The binder covers a patch of strands and adjoining loops on an SbsA Ig-like domain-containing protein from Pseudomonadota. The strands present hydrophobic side chains, including phenylalanine and methionine, interspersed with serines, while a neighbouring loop offers arginine and glutamine. The binder is a 123-residue nanobody (VHH).

Target sequence: MPVDPITATIIGSVVGSVIQEVNNLPPPSAPVPIEGVPRMLPENTLRGEMIVFSPTSAAVNGEMRMLAPGVQIRDPFNMVVLPGMLRQQVPVRYQTDPSGAISKVWVLSQREAAQP

Starting binder sequence: EVQLLESGGGEVQPGGSLRLSCAASGFTFSSYHMSWYRQAPGKQREWVSTIFSDGFTSYAESVKGRFTISRDNAKNTLYLQMSSLRAEDTAVYYCAKIDQGKNGGPGDSKAYWGQGTLVTVKP

The two are predicted to dock like this:
Amino acid sequence: MPVDPITATIIGSVVGSVIQEVNNLPPPSAPVPIEGVPRMLPENTLRGEMIVFSPTSAAVNGEMRMLAPGVQIRDPFNMVVLPGMLRQQVPVRYQTDPSGAISKVWVLSQREAAQP
Amino acid sequence: EVQLLESGGGEVQPGGSLRLSCAASGFTFSSYHMSWYRQAPGKQREWVSTIFSDGFTSYAESVKGRFTISRDNAKNTLYLQMSSLRAEDTAVYYCAKIDQGKNGGPGDSKAYWGQGTLVTVKP
Repeated sequence: MPVDPITATIIGSVVGSVIQEVNNLPPPSAPVPIEGVPRMLPENTLRGEMIVFSPTSAAVNGEMRMLAPGVQIRDPFNMVVLPGMLRQQVPVRYQTDPSGAISKVWVLSQREAAQP
Repeated sequence: EVQLLESGGGEVQPGGSLRLSCAASGFTFSSYHMSWYRQAPGKQREWVSTIFSDGFTSYAESVKGRFTISRDNAKNTLYLQMSSLRAEDTAVYYCAKIDQGKNGGPGDSKAYWGQGTLVTVKP
């Protein structure tokens, strides 16, 4: 077993897009999966549509935002992903630090995004 | 000094097409992500599309399949080809240079804007 479960999950998220191309499936119309893993999101999170431009810059609902140093971004499987992997606009919940920079991000599955 | 000059806006019927251009100067154009934003009267400015410095493109869901962003690095020009235009596309369209946060500090995350070009899709 050369890969631990956390690393395999991260690889699985990236490989999902590649597998769709290899299997000659049409590209998915949505940038996030229908379902992720069950998880509890903090109640005091903000909600929006996010696109990441660099390790330090993003837009939420069309407004430019700074990403804090060390921003933690979790995908719908609750695995940490690099900011550069969010090059499409995705639904998120997020928190800011005292300077107003985005410090934590949870990319939502379609099911999570449909919940209030 | 960063300068961005949009052009190509105008009036068009629903279903029509327009091509917007943005002439850029004052920075190494090919090294930066470039975006289009739009602002309808009385509404907040809305992200439309980005073309990354490596050529990857991303679109707001509301314009996917209808708008195409492109760039010509030899001419320092950004383009937005708009087709199948709808009344809700009526807005001032802005070209934006995306600050990629190369220095990494607070305040580095910003966009530089042009003056905008008006697109009106008649009802």

Numbering runs sequentially along each chain, without an antibody scheme. At the start, binder H33, T50, F52 and I98 gather around target F53, and CDR2 residues F52, D54, F56 and S58 engage target R87. CDR3 reaches target M64 and M66, while framework residues Y37 and W47 add further packing.

Each candidate makes one substitution in the baseline, the best design so far. All structures and outcomes here are computed predictions, not laboratory measurements.

## Candidate 1: S109A

With S109A in CDR3, the binder is predicted to grip the target better. Serine hydrogen-bonds to the backbone of target T56 and rests against target S57 and M66. Alanine keeps only the M66 contact. A small nonpolar group may suit this methionine, and a hydrogen bond does not always repay the cost of taking a hydroxyl out of water. S109A joins the baseline.

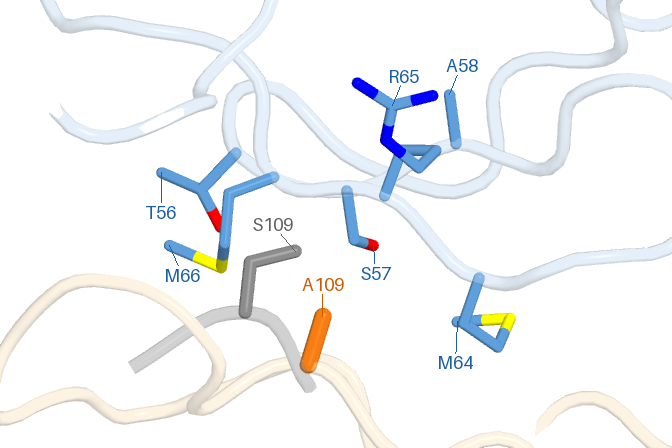
S109A near target T56, S57 and M66, with the old side chain gray, the new one orange and target residues blue. Throughout, dashed lines are the polar contacts of just the one model drawn; the text follows the consensus of the predictions, so the two can differ.

## Candidate 2: S58F

As far as predicted binding goes, S58F in CDR2 is severely detrimental. Serine makes a hydrogen bond to the backbone of target R87, whereas the phenylalanine variant cannot be placed reliably on the target. The ring has no hydroxyl to offer and is probably too large to sit so near the target's main chain. The baseline keeps S58.

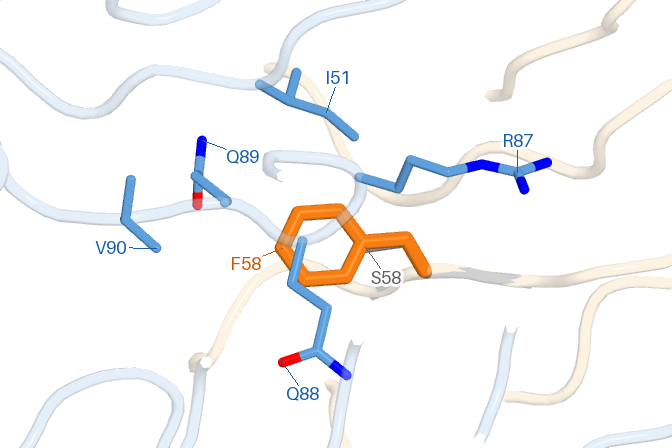
S58F laid onto the earlier pose, beside target I51, R87, Q88 and Q89.

## Candidate 3: T57I

Grafting T57I onto the baseline improves its modelled grip. Neither threonine nor isoleucine at this CDR2 position touches the target consistently, but the binder settles into a different pose. Binder W47 now meets target Q88, the backbone of binder Y59 hydrogen-bonds to the same glutamine, and binder E61 reaches target P31. The benefit therefore seems indirect, perhaps arising from how CDR2 sits. T57I is carried forward with S109A.

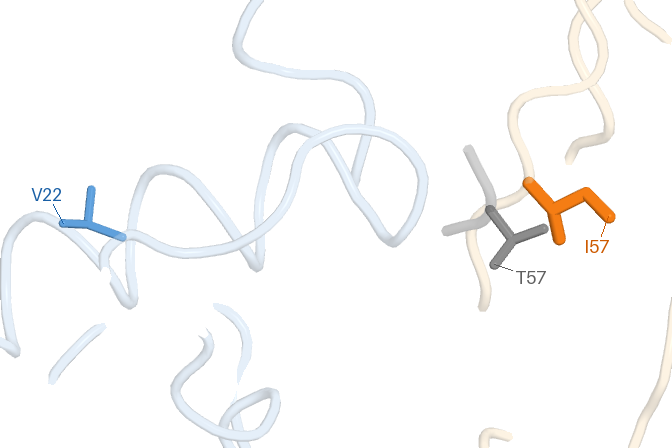
T57I shown with target V22.

## Candidate 4: Q100R

The Q100R variant, modelled in complex with the target, is seemingly a much weaker binder. In the current baseline, this CDR3 glutamine lies against target S54. Arginine only grazes target S54, T56 and S57, which suggests that a long, positively charged side chain fits poorly among these small polar residues. The substitution is dropped.

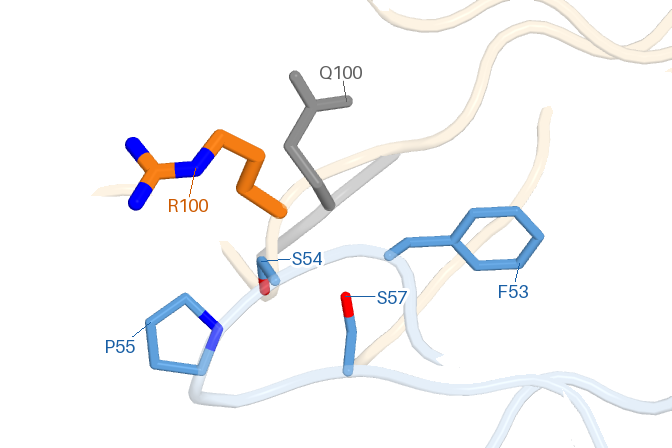
Q100R beside target F53, S54, P55 and S57.

## Candidate 5: F56Y

With F56Y in CDR2, the binder is expected to hold the target about as well as before. Both rings lie against target R87. An aromatic face is a good partner for arginine's flat, charged end, and tyrosine preserves that face while its hydroxyl apparently adds little. The baseline retains F56.

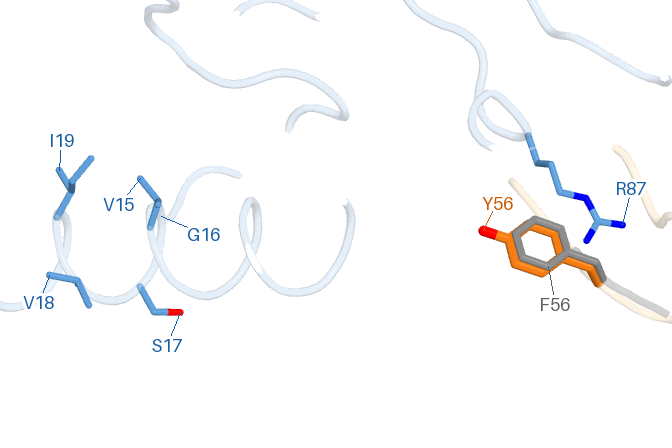
F56Y with target R87 and the stretch from V15 to I19.

## Candidate 6: I98W

For predicted binding, I98W in CDR3 is detrimental. Isoleucine touches target F53 and M64, a good hydrophobic match. Tryptophan keeps both and reaches target A59 as well, so the contacts alone do not explain the loss. Its double ring may be awkward to accommodate here. I98 stays.

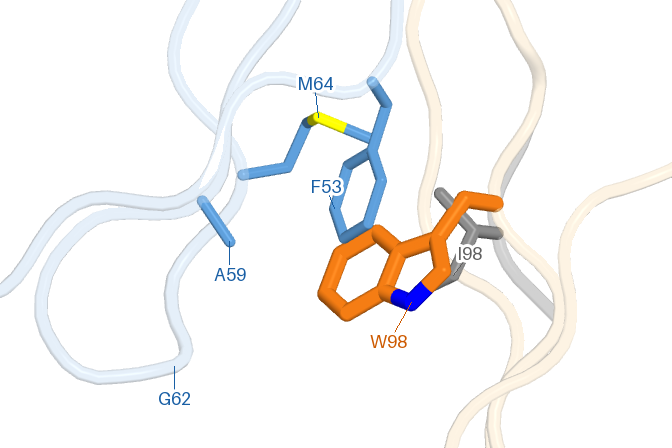
I98W among target F53, A59, G62 and M64.

## Candidate 7: A109T

Adding A109T to the baseline greatly loosens its computed grip. Alanine at this stage contacts target M64 and M66. Threonine keeps only M64, the pose moves, and binder E61 parts from target P31. Since both serine and threonine fare worse than alanine, the site appears to prefer a small group without a hydroxyl, and threonine's branch may add crowding. A109 remains.

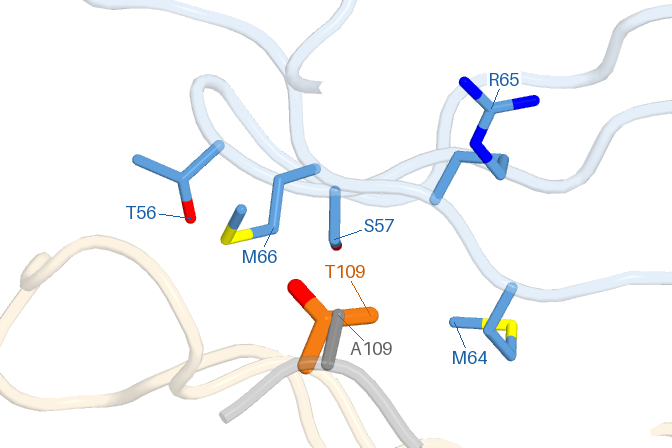
A109T near target T56, S57, M64 and M66.

## Candidate 8: F56L

Modelled with the target, the F56L variant looks like a far weaker binder. Phenylalanine lies against target R87, but with leucine no dependable arrangement of the complex emerges. Tyrosine is tolerated here and leucine is not, so the position probably needs a flat aromatic surface more than hydrophobicity alone. The baseline is unchanged.

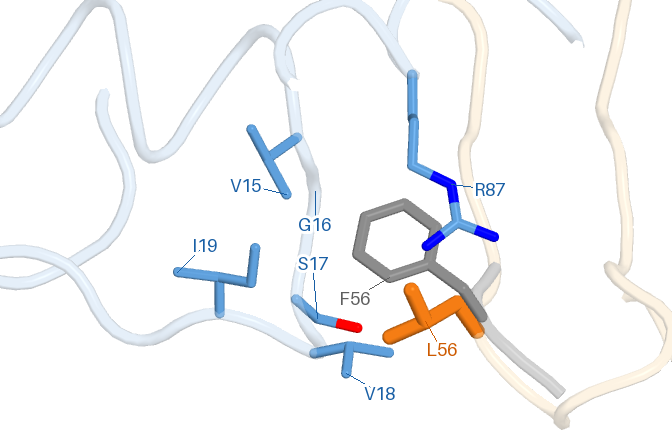
F56L laid onto the earlier pose, with target R87 and V15 to I19.

## Candidate 9: G107P

With G107P in CDR3, the predicted grip is about the same. Glycine just brushes target M66, while proline sits against both M66 and target T56. Proline supplies more surface but also restricts the backbone, and these effects may offset each other. G107 is kept.

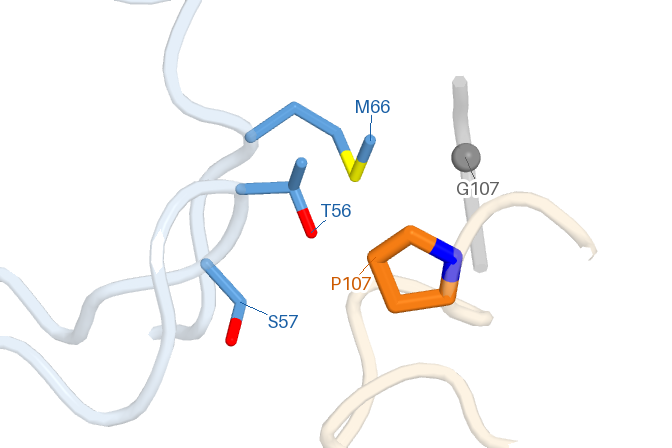
G107P near target T56, S57 and M66, with the old binder laid onto the new pose.

## Candidate 10: F52W

In terms of modelled binding, F52W in CDR2 is highly detrimental. Phenylalanine bridges target F53 and R87. Tryptophan keeps R87, reaches target I51 and hydrogen-bonds to the backbone of target F53, but it gives up the packing against that residue and the binder shifts. The larger ring plausibly disturbs a close fit that its new contacts cannot replace. F52 stays.

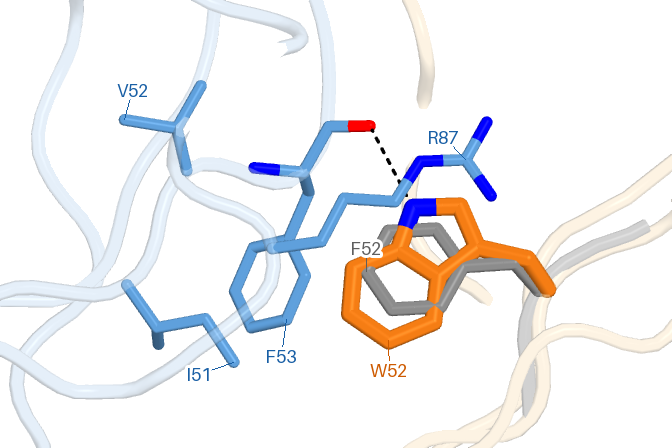
F52W near target I51, V52, F53 and R87, with the old binder laid onto the new pose.

## Candidate 11: I98F

Grafting I98F onto the baseline leaves its predicted grip essentially unchanged. Phenylalanine preserves isoleucine's contacts with target F53 and M64 and adds target A59, while binder A111 loses touch with M64. This looks like an even trade, in a site that accepts a single ring more readily than tryptophan. The baseline keeps isoleucine.

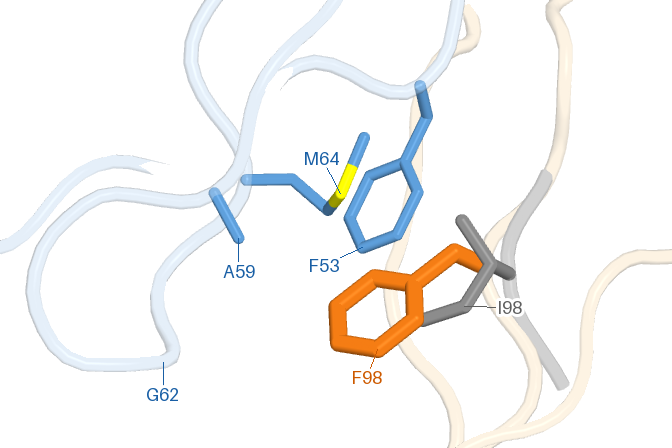
I98F among target F53, A59, G62 and M64.

## Candidate 12: F52Q

The F52Q variant, modelled with the target, appears to bind much more weakly. The ring that links target F53 and R87 gives way to a flexible polar amide, and the binder's placement becomes uncertain. Taken with the tryptophan result, this suggests that both the size and the nonpolar face of phenylalanine matter. The substitution is set aside.

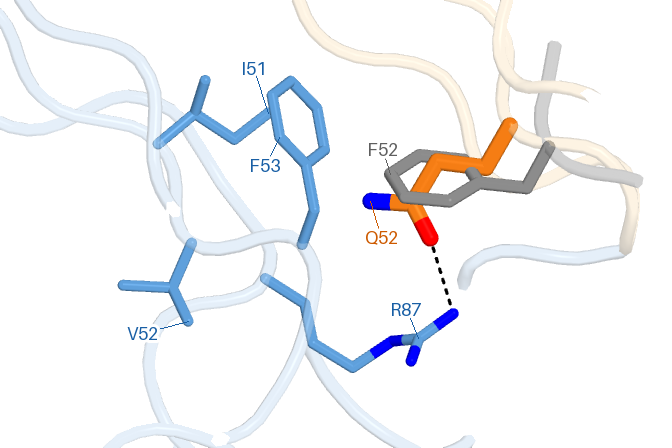
F52Q beside target I51, V52, F53 and R87.

## Candidate 13: S58M

With S58M, the binder is predicted to grip the target far worse. Methionine cannot reproduce serine's hydrogen bond to the backbone of target R87, and the variant has no trustworthy binding geometry. A flexible chain thus fares poorly, as the rigid ring does. Both add bulk and remove the hydroxyl, so these possible causes cannot be separated. S58 remains.

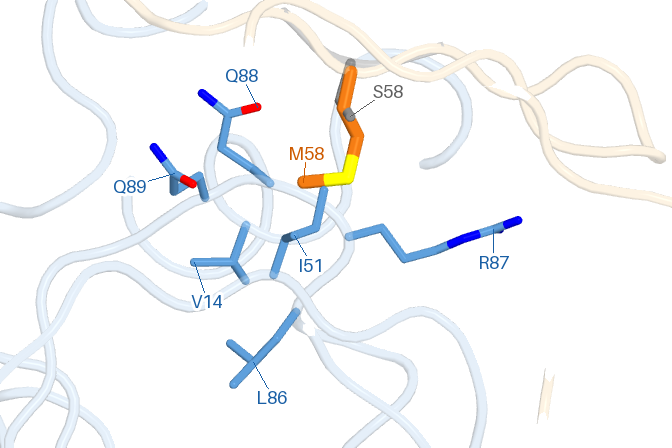
S58M laid onto the earlier pose, near target I51 and L86 to Q89.

## Candidate 14: Y59Q

As far as computed binding goes, Y59Q in CDR2 is neutral. Tyrosine and glutamine each hydrogen-bond to target Q88 through their own backbone. A main-chain contact can survive a considerable change of side chain, which likely explains the tolerance. The baseline retains Y59.

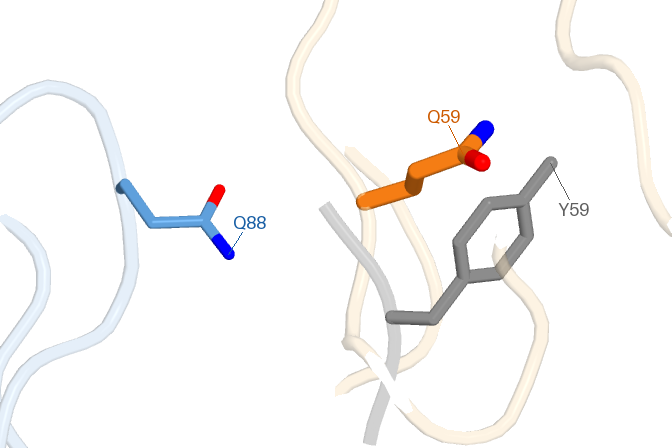
Y59Q beside target Q88.

## Candidate 15: Q100D

Introducing Q100D into the baseline tightens its predicted grip. Glutamine rests on target S54 alone, whereas aspartate also touches target F53 and makes a backbone hydrogen bond to target S57. The shorter side chain may let CDR3 draw closer, consistent with the poor showing of the longer arginine. Charge could contribute too, although no salt bridge appears. Q100D is carried forward.

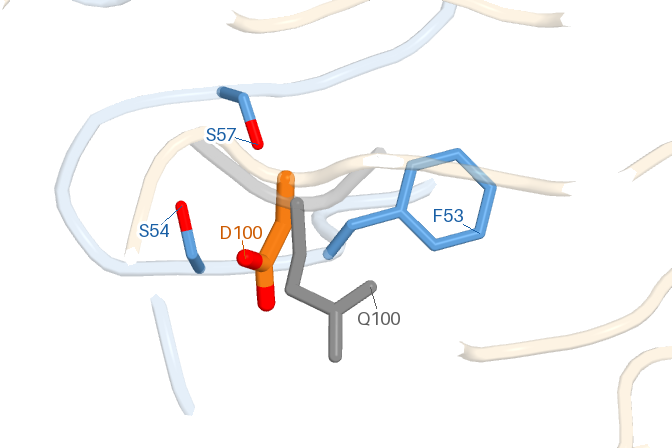
Q100D beside target F53, S54 and S57.

## Candidate 16: D54S

In the modelled complex, the D54S variant is seemingly a far weaker binder. This CDR2 aspartate forms a salt bridge with target R87. Serine is shorter and uncharged, and with it the binder finds no convincing position on the target. The charge pair probably helps anchor CDR2. D54 is kept.

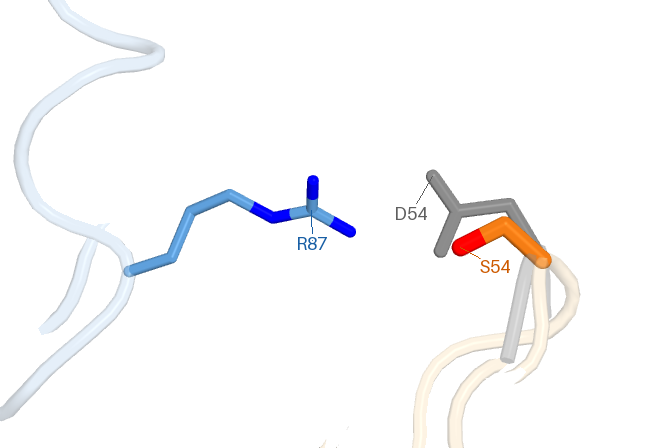
D54S laid onto the earlier pose, beside target R87.

## The resulting design

The best design of the series combines S109A, T57I and Q100D. It is predicted to bind far better than the starting nanobody, and its interface is modelled with confidence.

Final binder sequence: EVQLLESGGGEVQPGGSLRLSCAASGFTFSSYHMSWYRQAPGKQREWVSTIFSDGFISYAESVKGRFTISRDNAKNTLYLQMSSLRAEDTAVYYCAKIDDGKNGGPGDAKAYWGQGTLVTVKP

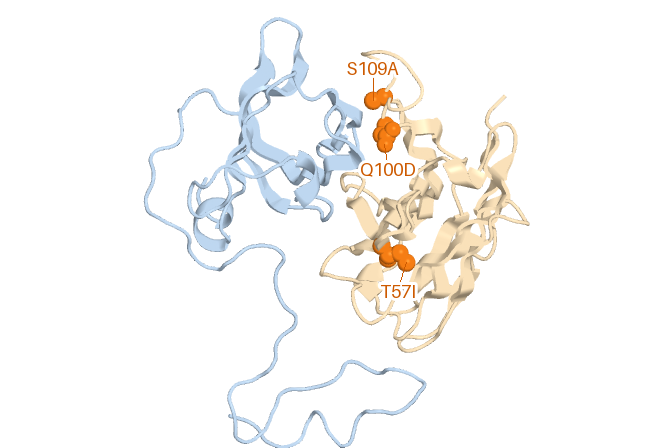
The whole final complex, with the target pale blue, the binder pale orange and the side chains changed by T57I, Q100D and S109A as orange spheres.

## What this target wants

The predictions favor a binder that holds target F53 and R87 together. Around R87, that means phenylalanine at binder position 52, a negatively charged aspartate at 54, an aromatic ring at 56 and a small hydrogen-bonding serine at 58. Binder F52 also reaches target F53, as does binder H33, which no candidate varies.

In CDR3, they favor isoleucine or phenylalanine at 98 against target F53 and M64, a short aspartate at 100 beside the target's serines, and alanine at 109, although that alanine is not among the final interface contacts. Isoleucine at binder 57 seems to help through the pose, bringing binder W47 and Y59 to target Q88 and binder E61 to target P31. Binder positions 59 and 107 tolerate the substitutions tried.

The predicted liabilities in the binder are losing the charge at 54 or the ring at 56, replacing F52 with a larger or polar residue, and placing bulk at 58, tryptophan at 98, arginine at 100 or threonine at 109. On this surface, a side chain's size and chemistry appear to matter more than how many target residues it can reach.